The target is a BolA protein from Alphaproteobacteria. The site on it spans one face of a helix, the neighboring strand and the loop between them.

Target sequence: MTQSDNSPTVPVNAPQTGDRKTRIARILEQDLQPEILRIEDESHRHAGHGGWREGGETHYDIVVVASAFTGKSRIDRQRHINALLAEEFNTGLHALALTTLTPAEAAERGIA

Starting nanobody: QVQLQESGGGLVQAGGSLRLSCAASGSISNIDATTWYRQAPGKQREWVATMYRNGIIYYASSVEGRFTLSRDNAKNTVYLQMNSLKPEDTAVYYCNLRQGSSGYWGQGTQVTVSS

This is the structural model for those sequences.
């Protein structure tokens, strides 16, 4: 049978079959109640990956600004988010680029 | 002492529309996010949508394409326009408003969609 693991056939931004962005938004909103939440599907930068089941939703860039991060190390913040999104990793999320900031840190970096 | 007032709920037939409002009473500035939740009898509270201060909006999959958040900055009010309503949208709708580490909740407004 076909062991060809991927046919890169569906263009990025075909959100009809997937709602991973929406699930991530719900999970992070409910747990962290962030002041800023930006979620971008960056799967297009990794075209040719996951094409056997297209729709993208494999690579995300997330910026989370939350006062809940105050007093927590960057590593602890990332572990927390990775744990929250474990089921997404189990169901096709391959890579996550995280920016995790307190409101004070975000202000210093001009992220609003 | 900030209180939220949800309004616009009611009874509507399937396929109809309602517009919910969430307005703060009192002086509130620097609102970080406004979120709508809903809860039907016997079910867990369901996230519906969040609008962040910078205008970014996320919707639950069950309502995307049918519901639209908007804001009137002059009135400090957020609206949830609900189109193409279905019986499964029947619920009490709650507005949550966040400012820093503070969160404010309204009392809820009932939406009932008859078949």
């Amino acid at each position: 049978m076909t062991q060809s693991d991927n046919s890169p056939t569906v263009p990025v931004n075909a959100p009809q079959t997937g709602d991973r962005k929406t699930r991530i938004a719900r999970i992070l909103e409910q747990d962290l109640q962030p002041e800023i939440l930006r979620i971008e599907d960056e799967s297009h930068r990794h075209a040719g990956h996951g094409g056997w089941r297209e729709g993208g939703e494999t690579h995300y860039d997330i910026v989370v600004v939350a006062s809940a991060f105050t007093g927590k190390s960057r590593i602890d913040r990332q572990r927390h988010i990775n744990a929250l999104l474990a089921e997404e990793f189990n169901t096709g999320l391959h890579a996550l680029a995280l920016t995790t900031l307190t409101p004070a840190e975000a202000a210093e970096r001009g992220i609003a | 002492q900030v209180q939220l007032q949800e309004s616009g709920g009611g009874l509507v037939q399937a396929g109809g529309s309602l517009r919910l409002s969430c307005a703060a009473s009192g002086s509130i500035s620097n609102i970080d996010a406004t979120t709508w939740y809903r809860q039907a009898p016997g079910k867990q509270r369901e996230w519906v949508a969040t609008m962040y201060r910078n205008g970014i909006i996320y919707y639950a999959s069950s309502v995307e394409g049918r519901f639209t958040l908007s804001r009137d900055n002059a009135k400090n009010t957020v609206y949830l326009q609900m189109n193409s309503l279905k019986p499964e949208d029947t619920a009490v709708y709650y507005c949550n408003l966040r400012q820093g580490s503070s969160g404010y909740w309204g009392q809820g407004t009932q939406v009932t969609v008859s078949s």

All structures and binding effects here are computed predictions, not experimental findings. Residues are numbered sequentially along each chain rather than by an antibody scheme, and mutations are always in the binder.

At the start, E29 on the target's helix takes hydrogen bonds from binder T35 and Y52 and forms a salt bridge with binder R98. Binder Y58 lies across both the helix and the target strand that runs from E35 to I39, while W47, in the nanobody framework, rests against the helix.

## Variant 1: I56S/Y59G/S101D/G103S

In the binder's CDR2, I56 packs against target R38 and Y59 grazes target T22. In CDR3, S101 grazes target S67 and G103 has no steady contact. Predicted binding after these mutations is stronger, making this the best design so far.

The pose shifts, and S56 hydrogen bonds to the backbone of target L37. Binder R53 pairs backbone to backbone with target E35, and binder N54 meets target I36. At target E29, binder Y52 gains packing while T35 and T50 lose their hold. A closer fit along the strand may explain the gain, though no single mutation can be credited.

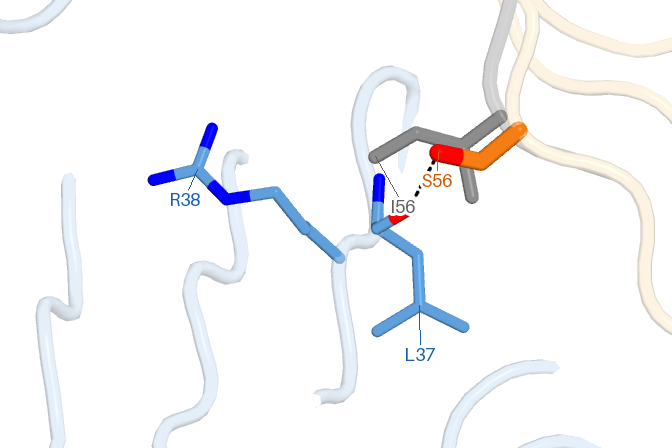
I56S beside target L37 and R38, with the old side chain gray, the new one orange and target residues blue. Only one of the repeated predictions is pictured each time, with dashes for its possible hydrogen bonds; the description keeps to bonds found in a majority of the models.

## Variant 2: A33L/R53K/Y58M/S103R

Binder Y58 packs against target K21, A25, L37 and I39 and hydrogen bonds to the I39 backbone. R53 pairs with the target strand, while A33 and S103 only brush the target. The predicted verdict is strongly destabilizing for binding, and the variant is dropped.

No reliable pose emerges. Losing Y58 is a plausible cause, since flexible methionine has neither its flat ring nor its hydroxyl.

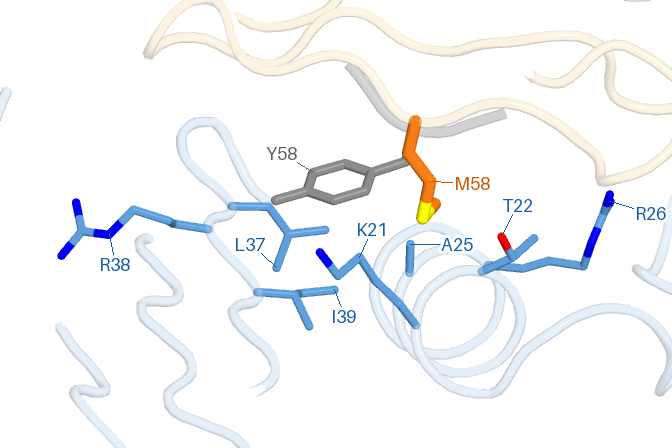
Y58M laid onto the earlier pose, near target K21, A25, L37 and I39.

## Variant 3: T35N/Y52L/Y58M/S103L

Binder Y52 hydrogen bonds to target E29 and packs against E29, P34, E35 and L37. It changes along with Y58 and the lightly engaged T35 and S103. Against the best design so far, modelled binding is judged far worse.

The binder cannot be placed with confidence. Replacing both tyrosines probably removes much of the surface that fits between helix and strand.

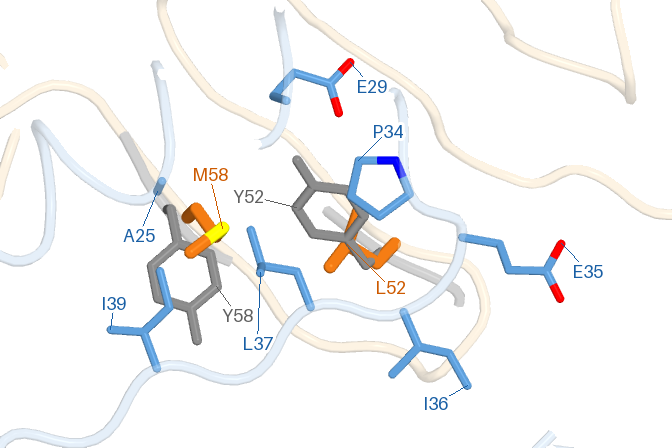
Y52L and Y58M on the earlier pose, with target A25, E29, P34, L37 and I39.

## Variant 4: D32Y/S103K

Binder D32 sits against target E35, putting negative charges close together, and S103 brushes target T2. For this variant, the interface is predicted to bind better, and both mutations carry forward.

Y32 packs against target E35 without the repulsion, and K103 hydrogen bonds to target Q33. As the pose shifts, binder W47 and T50 gain packing on the helix, while R98 loses its bond to the target Q33 backbone and binder W105 leaves target S7. Charge relief, the new hydrogen bond or both could be responsible.

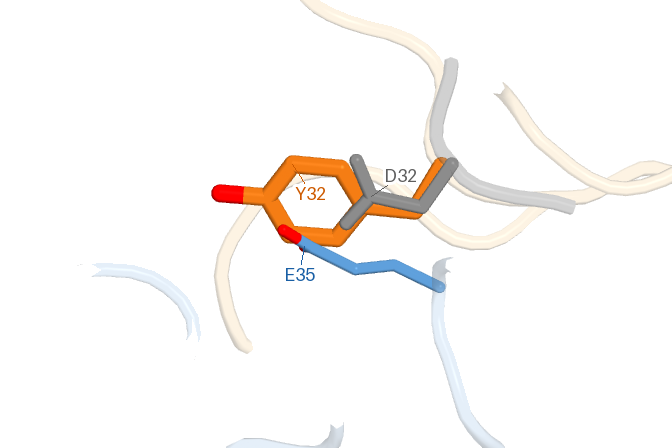
D32Y beside target E35, with the old binder laid onto the new pose.

## Variant 5: Y32W/R98M

Binder Y32 rests on target E35. R98 forms the salt bridge with target E29, packs against Q33 and hydrogen bonds to the P34 backbone. As a result of these mutations, much predicted affinity is lost, and neither is kept.

There is no dependable pose to inspect. Methionine is long but uncharged, so it likely leaves target E29 without its partner. The larger ring at position 32 cannot be judged separately.

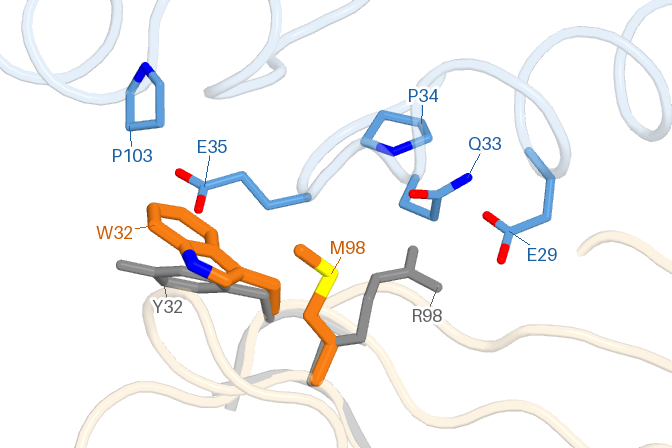
R98M and Y32W on the earlier pose, near target E29, Q33, P34 and E35.

## Variant 6: T50H/Y58M

Binder T50 lies against target E29, and Y58 bridges helix and strand. Binding after this pair is computed to be far weaker.

The pose is uncertain, as in the earlier variants carrying Y58M. That points toward the missing tyrosine, although histidine may also crowd the space around target E29.

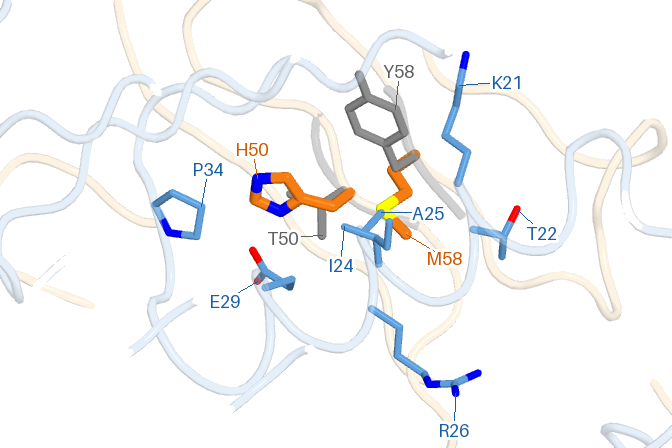
Y58M and T50H on the earlier pose, near target K21, A25, R26 and E29.

## Variant 7: Y32S/Y58F

Here the binder gives up the Y32 ring that covers target E35 and the Y58 hydroxyl that reaches the backbone of target I39. The change is predicted to be strongly destabilizing for binding.

F58 still packs across helix and strand but makes no hydrogen bond, and S32 still touches target E35. In the shifted pose, binder R53 loses its backbone pairing and W47 leaves target A25. A ring alone may be insufficient at position 58, though the smaller residue at 32 could share the blame.

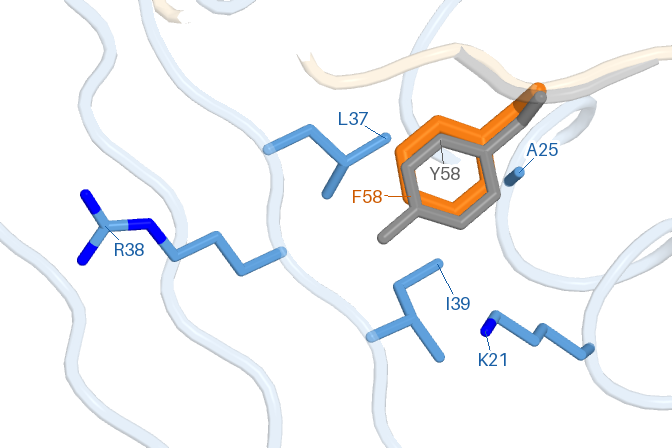
Y58F with target K21, A25, L37, R38 and I39 in the new pose.

## Variant 8: T35D/T50K/Y52F/Y58E

Binder T35, T50 and Y52 surround target E29, with T35 only just in reach, while Y58 covers target A25, L37 and I39. Compared with the best design so far, predicted binding is far worse.

No convincing pose forms. Phenylalanine cannot hydrogen bond to target E29, aspartate may repel it, and glutamate seems poorly suited to the largely nonpolar patch under position 58.

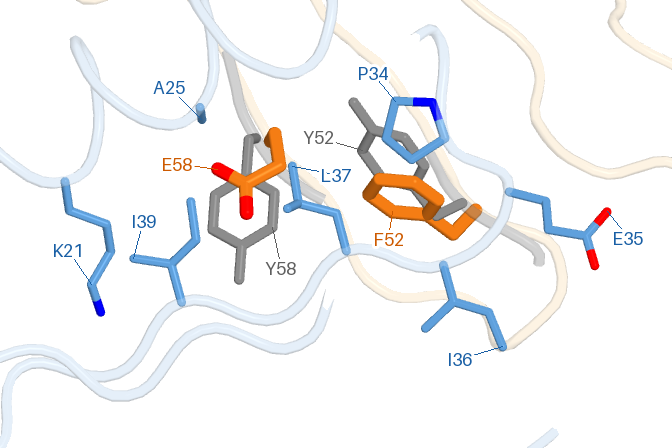
Y58E and Y52F on the earlier pose, near target K21, A25, P34, L37 and I39.

## Variant 9: T50N/R53E/N54W/S56R

Binder R53, N54 and S56 line the target strand at E35, I36 and L37, with R53 also forming a salt bridge to E35. T50 touches target E29. The resulting interface is expected to bind far worse.

Its geometry is unresolved. R53E would turn attraction into repulsion, and bulky residues at 54 and 56 could push CDR2 off the strand.

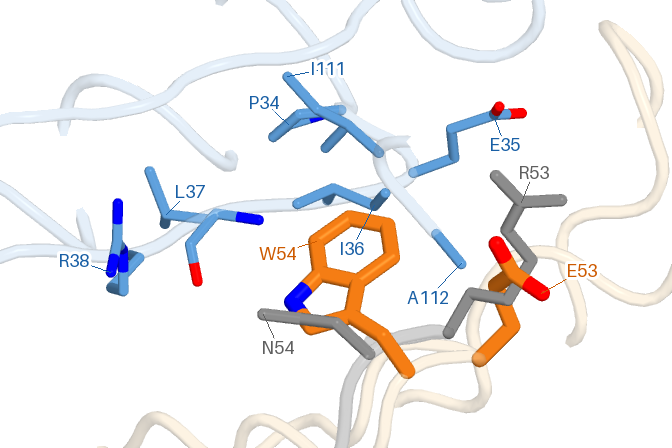
N54W and R53E on the earlier pose, along target E35, I36, L37 and R38.

## Variant 10: Y32H/A33I/S56D/R98I

Binder Y32 touches target E35, A33 skims target P34, S56 bonds to the target L37 backbone, and R98 pairs with target E29. With these mutations, computed affinity falls steeply.

No trustworthy pose is found. Loss of the arginine's salt bridge is again a likely contributor, though the other changes may add to it.

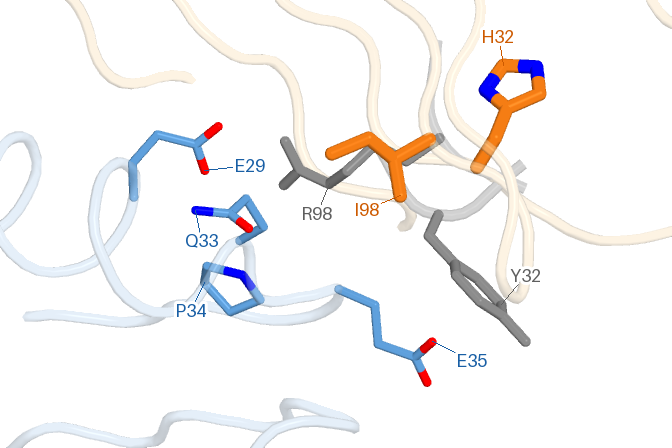
R98I and Y32H on the earlier pose, with target E29, Q33, P34 and E35.

## Variant 11: R98G/K103L

Both of these CDR3 residues contact target Q33, and R98 also holds target E29 and P34. Predicted binding after their replacement is far weaker.

The binder has no well-defined placement. Neither new residue offers a charge or a side-chain hydrogen bond, so CDR3 presumably loses its grip on the helix and loop.

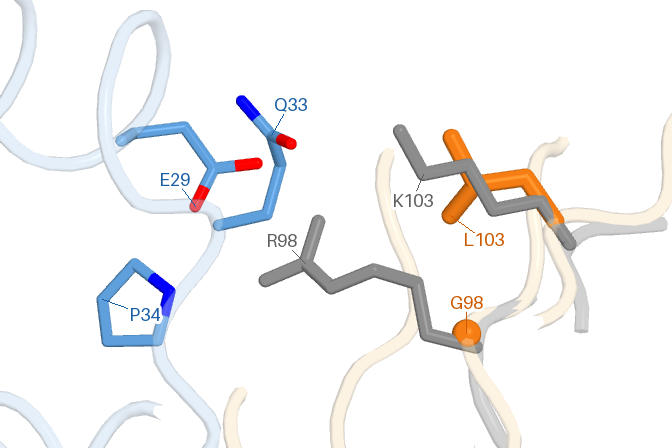
R98G and K103L on the earlier pose, near target E29, Q33 and P34.

## Variant 12: Y52N/G59Y

Binder Y52 sits between target E29 and the strand, while G59 grazes target T22. The modelled effect is a large destabilization of binding.

The nanobody adopts a different pose, with N52 against target A86 and Y59 making a backbone hydrogen bond to target R79. Because the starting design occupies the original site with Y59 present, losing Y52 is the likelier cause.

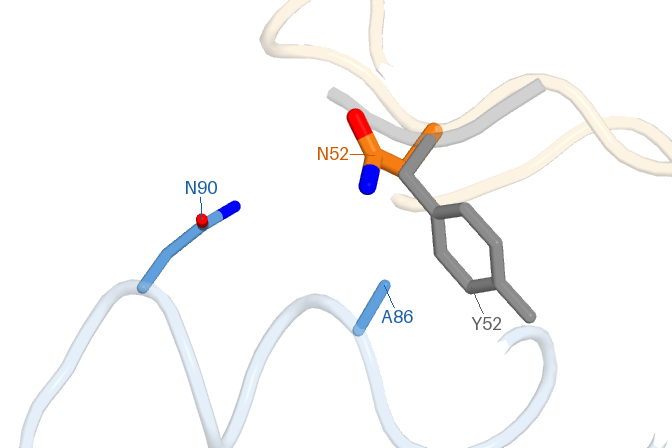
Y52N in the new pose, near target A86 and N90.

## Variant 13: N30S/S102T

Neither N30 in the binder's CDR1 nor S102 in its CDR3 makes steady contact with the target. Set against the best design so far, this variant is predicted to bind better, and both mutations are kept.

S30 and T102 make no lasting contact either, so the contacts do not explain the gain.

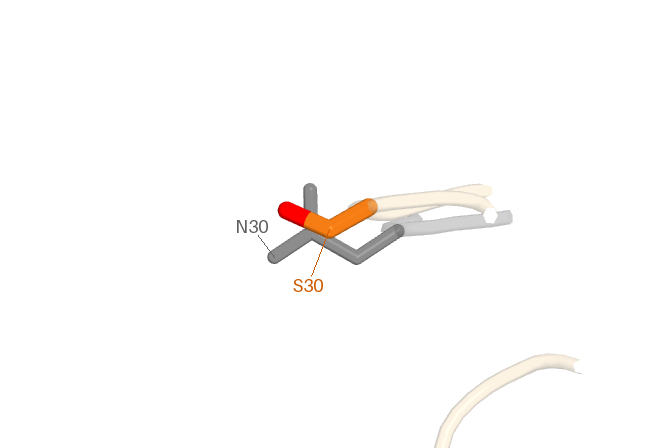
N30S, with no target residue close enough to be drawn.

## Variant 14: Y32D/G59Y

Binder Y32, on target E35, and G59, near target T22, both return to their starting identities. This interface is predicted to bind far worse, and the reversions are discarded.

D32 again puts a negative charge beside target E35, while Y59 only grazes target T22. The pose shifts, adding hydrogen bonds from binder Y58 to the target L37 backbone and from binder E64 to target T22. However, target E35 loses its packing with Y52 and its backbone pairing with R53, plausibly because of the repulsion.

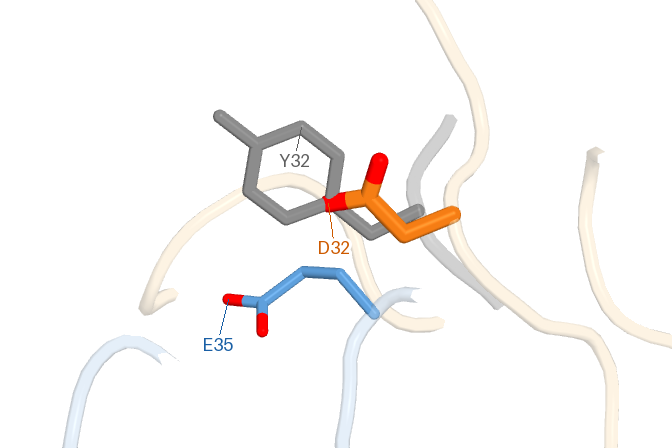
Y32D next to target E35.

## Variant 15: Y52S/G59E

Binder Y52 bonds to target E29 and covers target P34, whereas G59 hardly reaches target T22. These mutations cost a great deal of predicted affinity.

The binder moves again, with S52 brushing target A86 and E59 making a backbone hydrogen bond to target R79. As with asparagine, a small polar residue seems unable to stand in for the tyrosine.

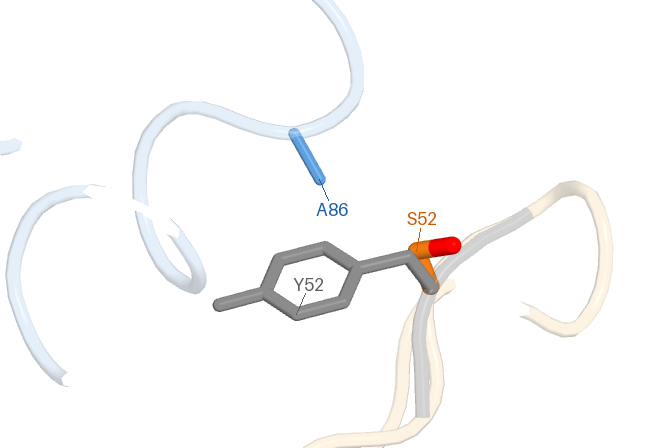
Y52S in the new pose, near target A86.

## Variant 16: Y52E/R98H

Binder Y52 and R98 supply the hydrogen bond and salt bridge to target E29. Binding after these mutations is expected to be far weaker.

No pose is reliable. Glutamate would bring negative charge toward target E29 and E35, and histidine, shorter than arginine and mostly neutral, is unlikely to compensate.

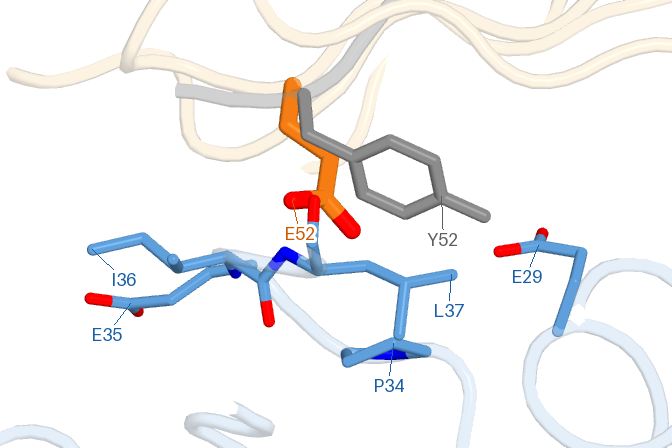
Y52E on the earlier pose, among target E29, P34, E35, I36 and L37.

## Variant 17: Y52M/G59H

Binder Y52 packs against target E29, P34, E35 and L37, and G59 lies at the margin by target T22. Relative to the best design so far, computed binding is far worse.

The placement is uncertain. Together with the variant carrying Y52L, this suggests that hydrophobicity alone is not enough at position 52, though neither mutation occurs alone.

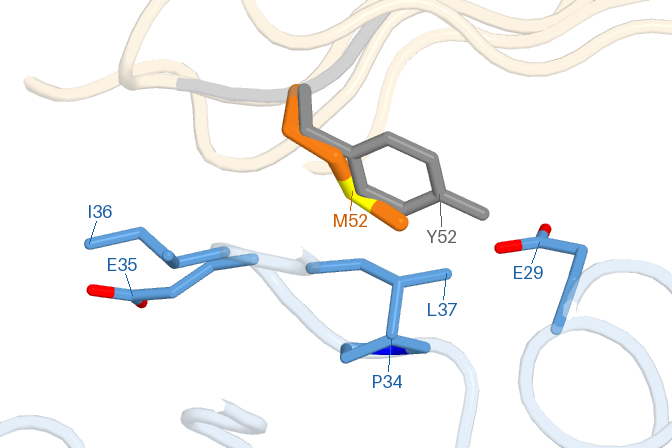
Y52M on the earlier pose, among target E29, P34, E35, I36 and L37.

## Variant 18: Y32D/I57T

Binder Y32 rests against target E35, and I57 has no steady contact. The modelled interface binds far worse, so neither mutation is kept.

T57 remains out of steady contact, and D32 again faces a like charge. In the shifted pose, binder R98 regains its bond to the target Q33 backbone, but W47 leaves target E29. Seeing Y32D fare poorly with different companions strengthens the case for repulsion.

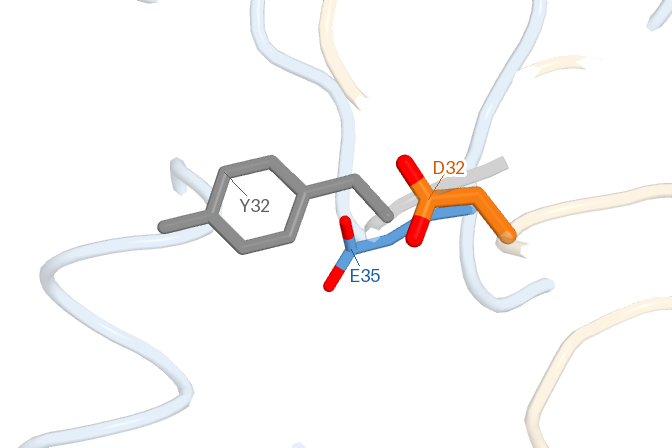
Y32D beside target E35.

## What this target wants from a binder

The best design overall is variant 13, which carries N30S/D32Y/I56S/Y59G/S101D/S102T/G103K relative to the start. It is predicted to bind far better than the starting nanobody, with a confidently modelled interface.

Final sequence: QVQLQESGGGLVQAGGSLRLSCAASGSISSIYATTWYRQAPGKQREWVATMYRNGSIYGASSVEGRFTLSRDNAKNTVYLQMNSLKPEDTAVYYCNLRQGDTKYWGQGTQVTVSS

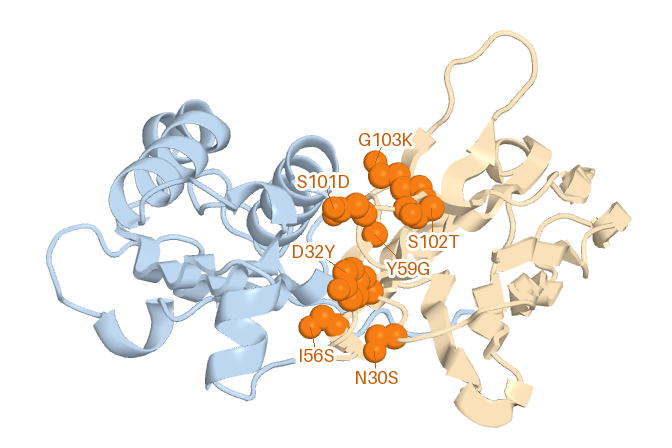
The final complex, with the target pale blue, the binder pale orange and side chains that differ from the start as orange spheres.

The predictions favor an interface carried by binder Y52, Y58 and R98. Each tyrosine combines ring packing with a hydrogen bond, Y52 to target E29 and Y58 to the backbone of target I39. Arginine at 98 supplies a long, positive side chain that reaches both target E29 and the adjoining loop. Every variant replacing one of these is predicted to bind far worse, although each also carries other mutations.

Around that core, the models favor keeping CDR2 close to the target strand, with binder R53 pairing with target E35 and a small polar residue at 56 bonding to the target L37 backbone. They also favor tyrosine at 32 and lysine at 103, which arrive together, with binder W47 and T50 resting on the helix.

The predictions argue against acidic residues facing target E29 or E35, against trading either central tyrosine for a side chain that offers only packing or only polarity, and, more tentatively, against adding bulk where CDR2 meets the strand.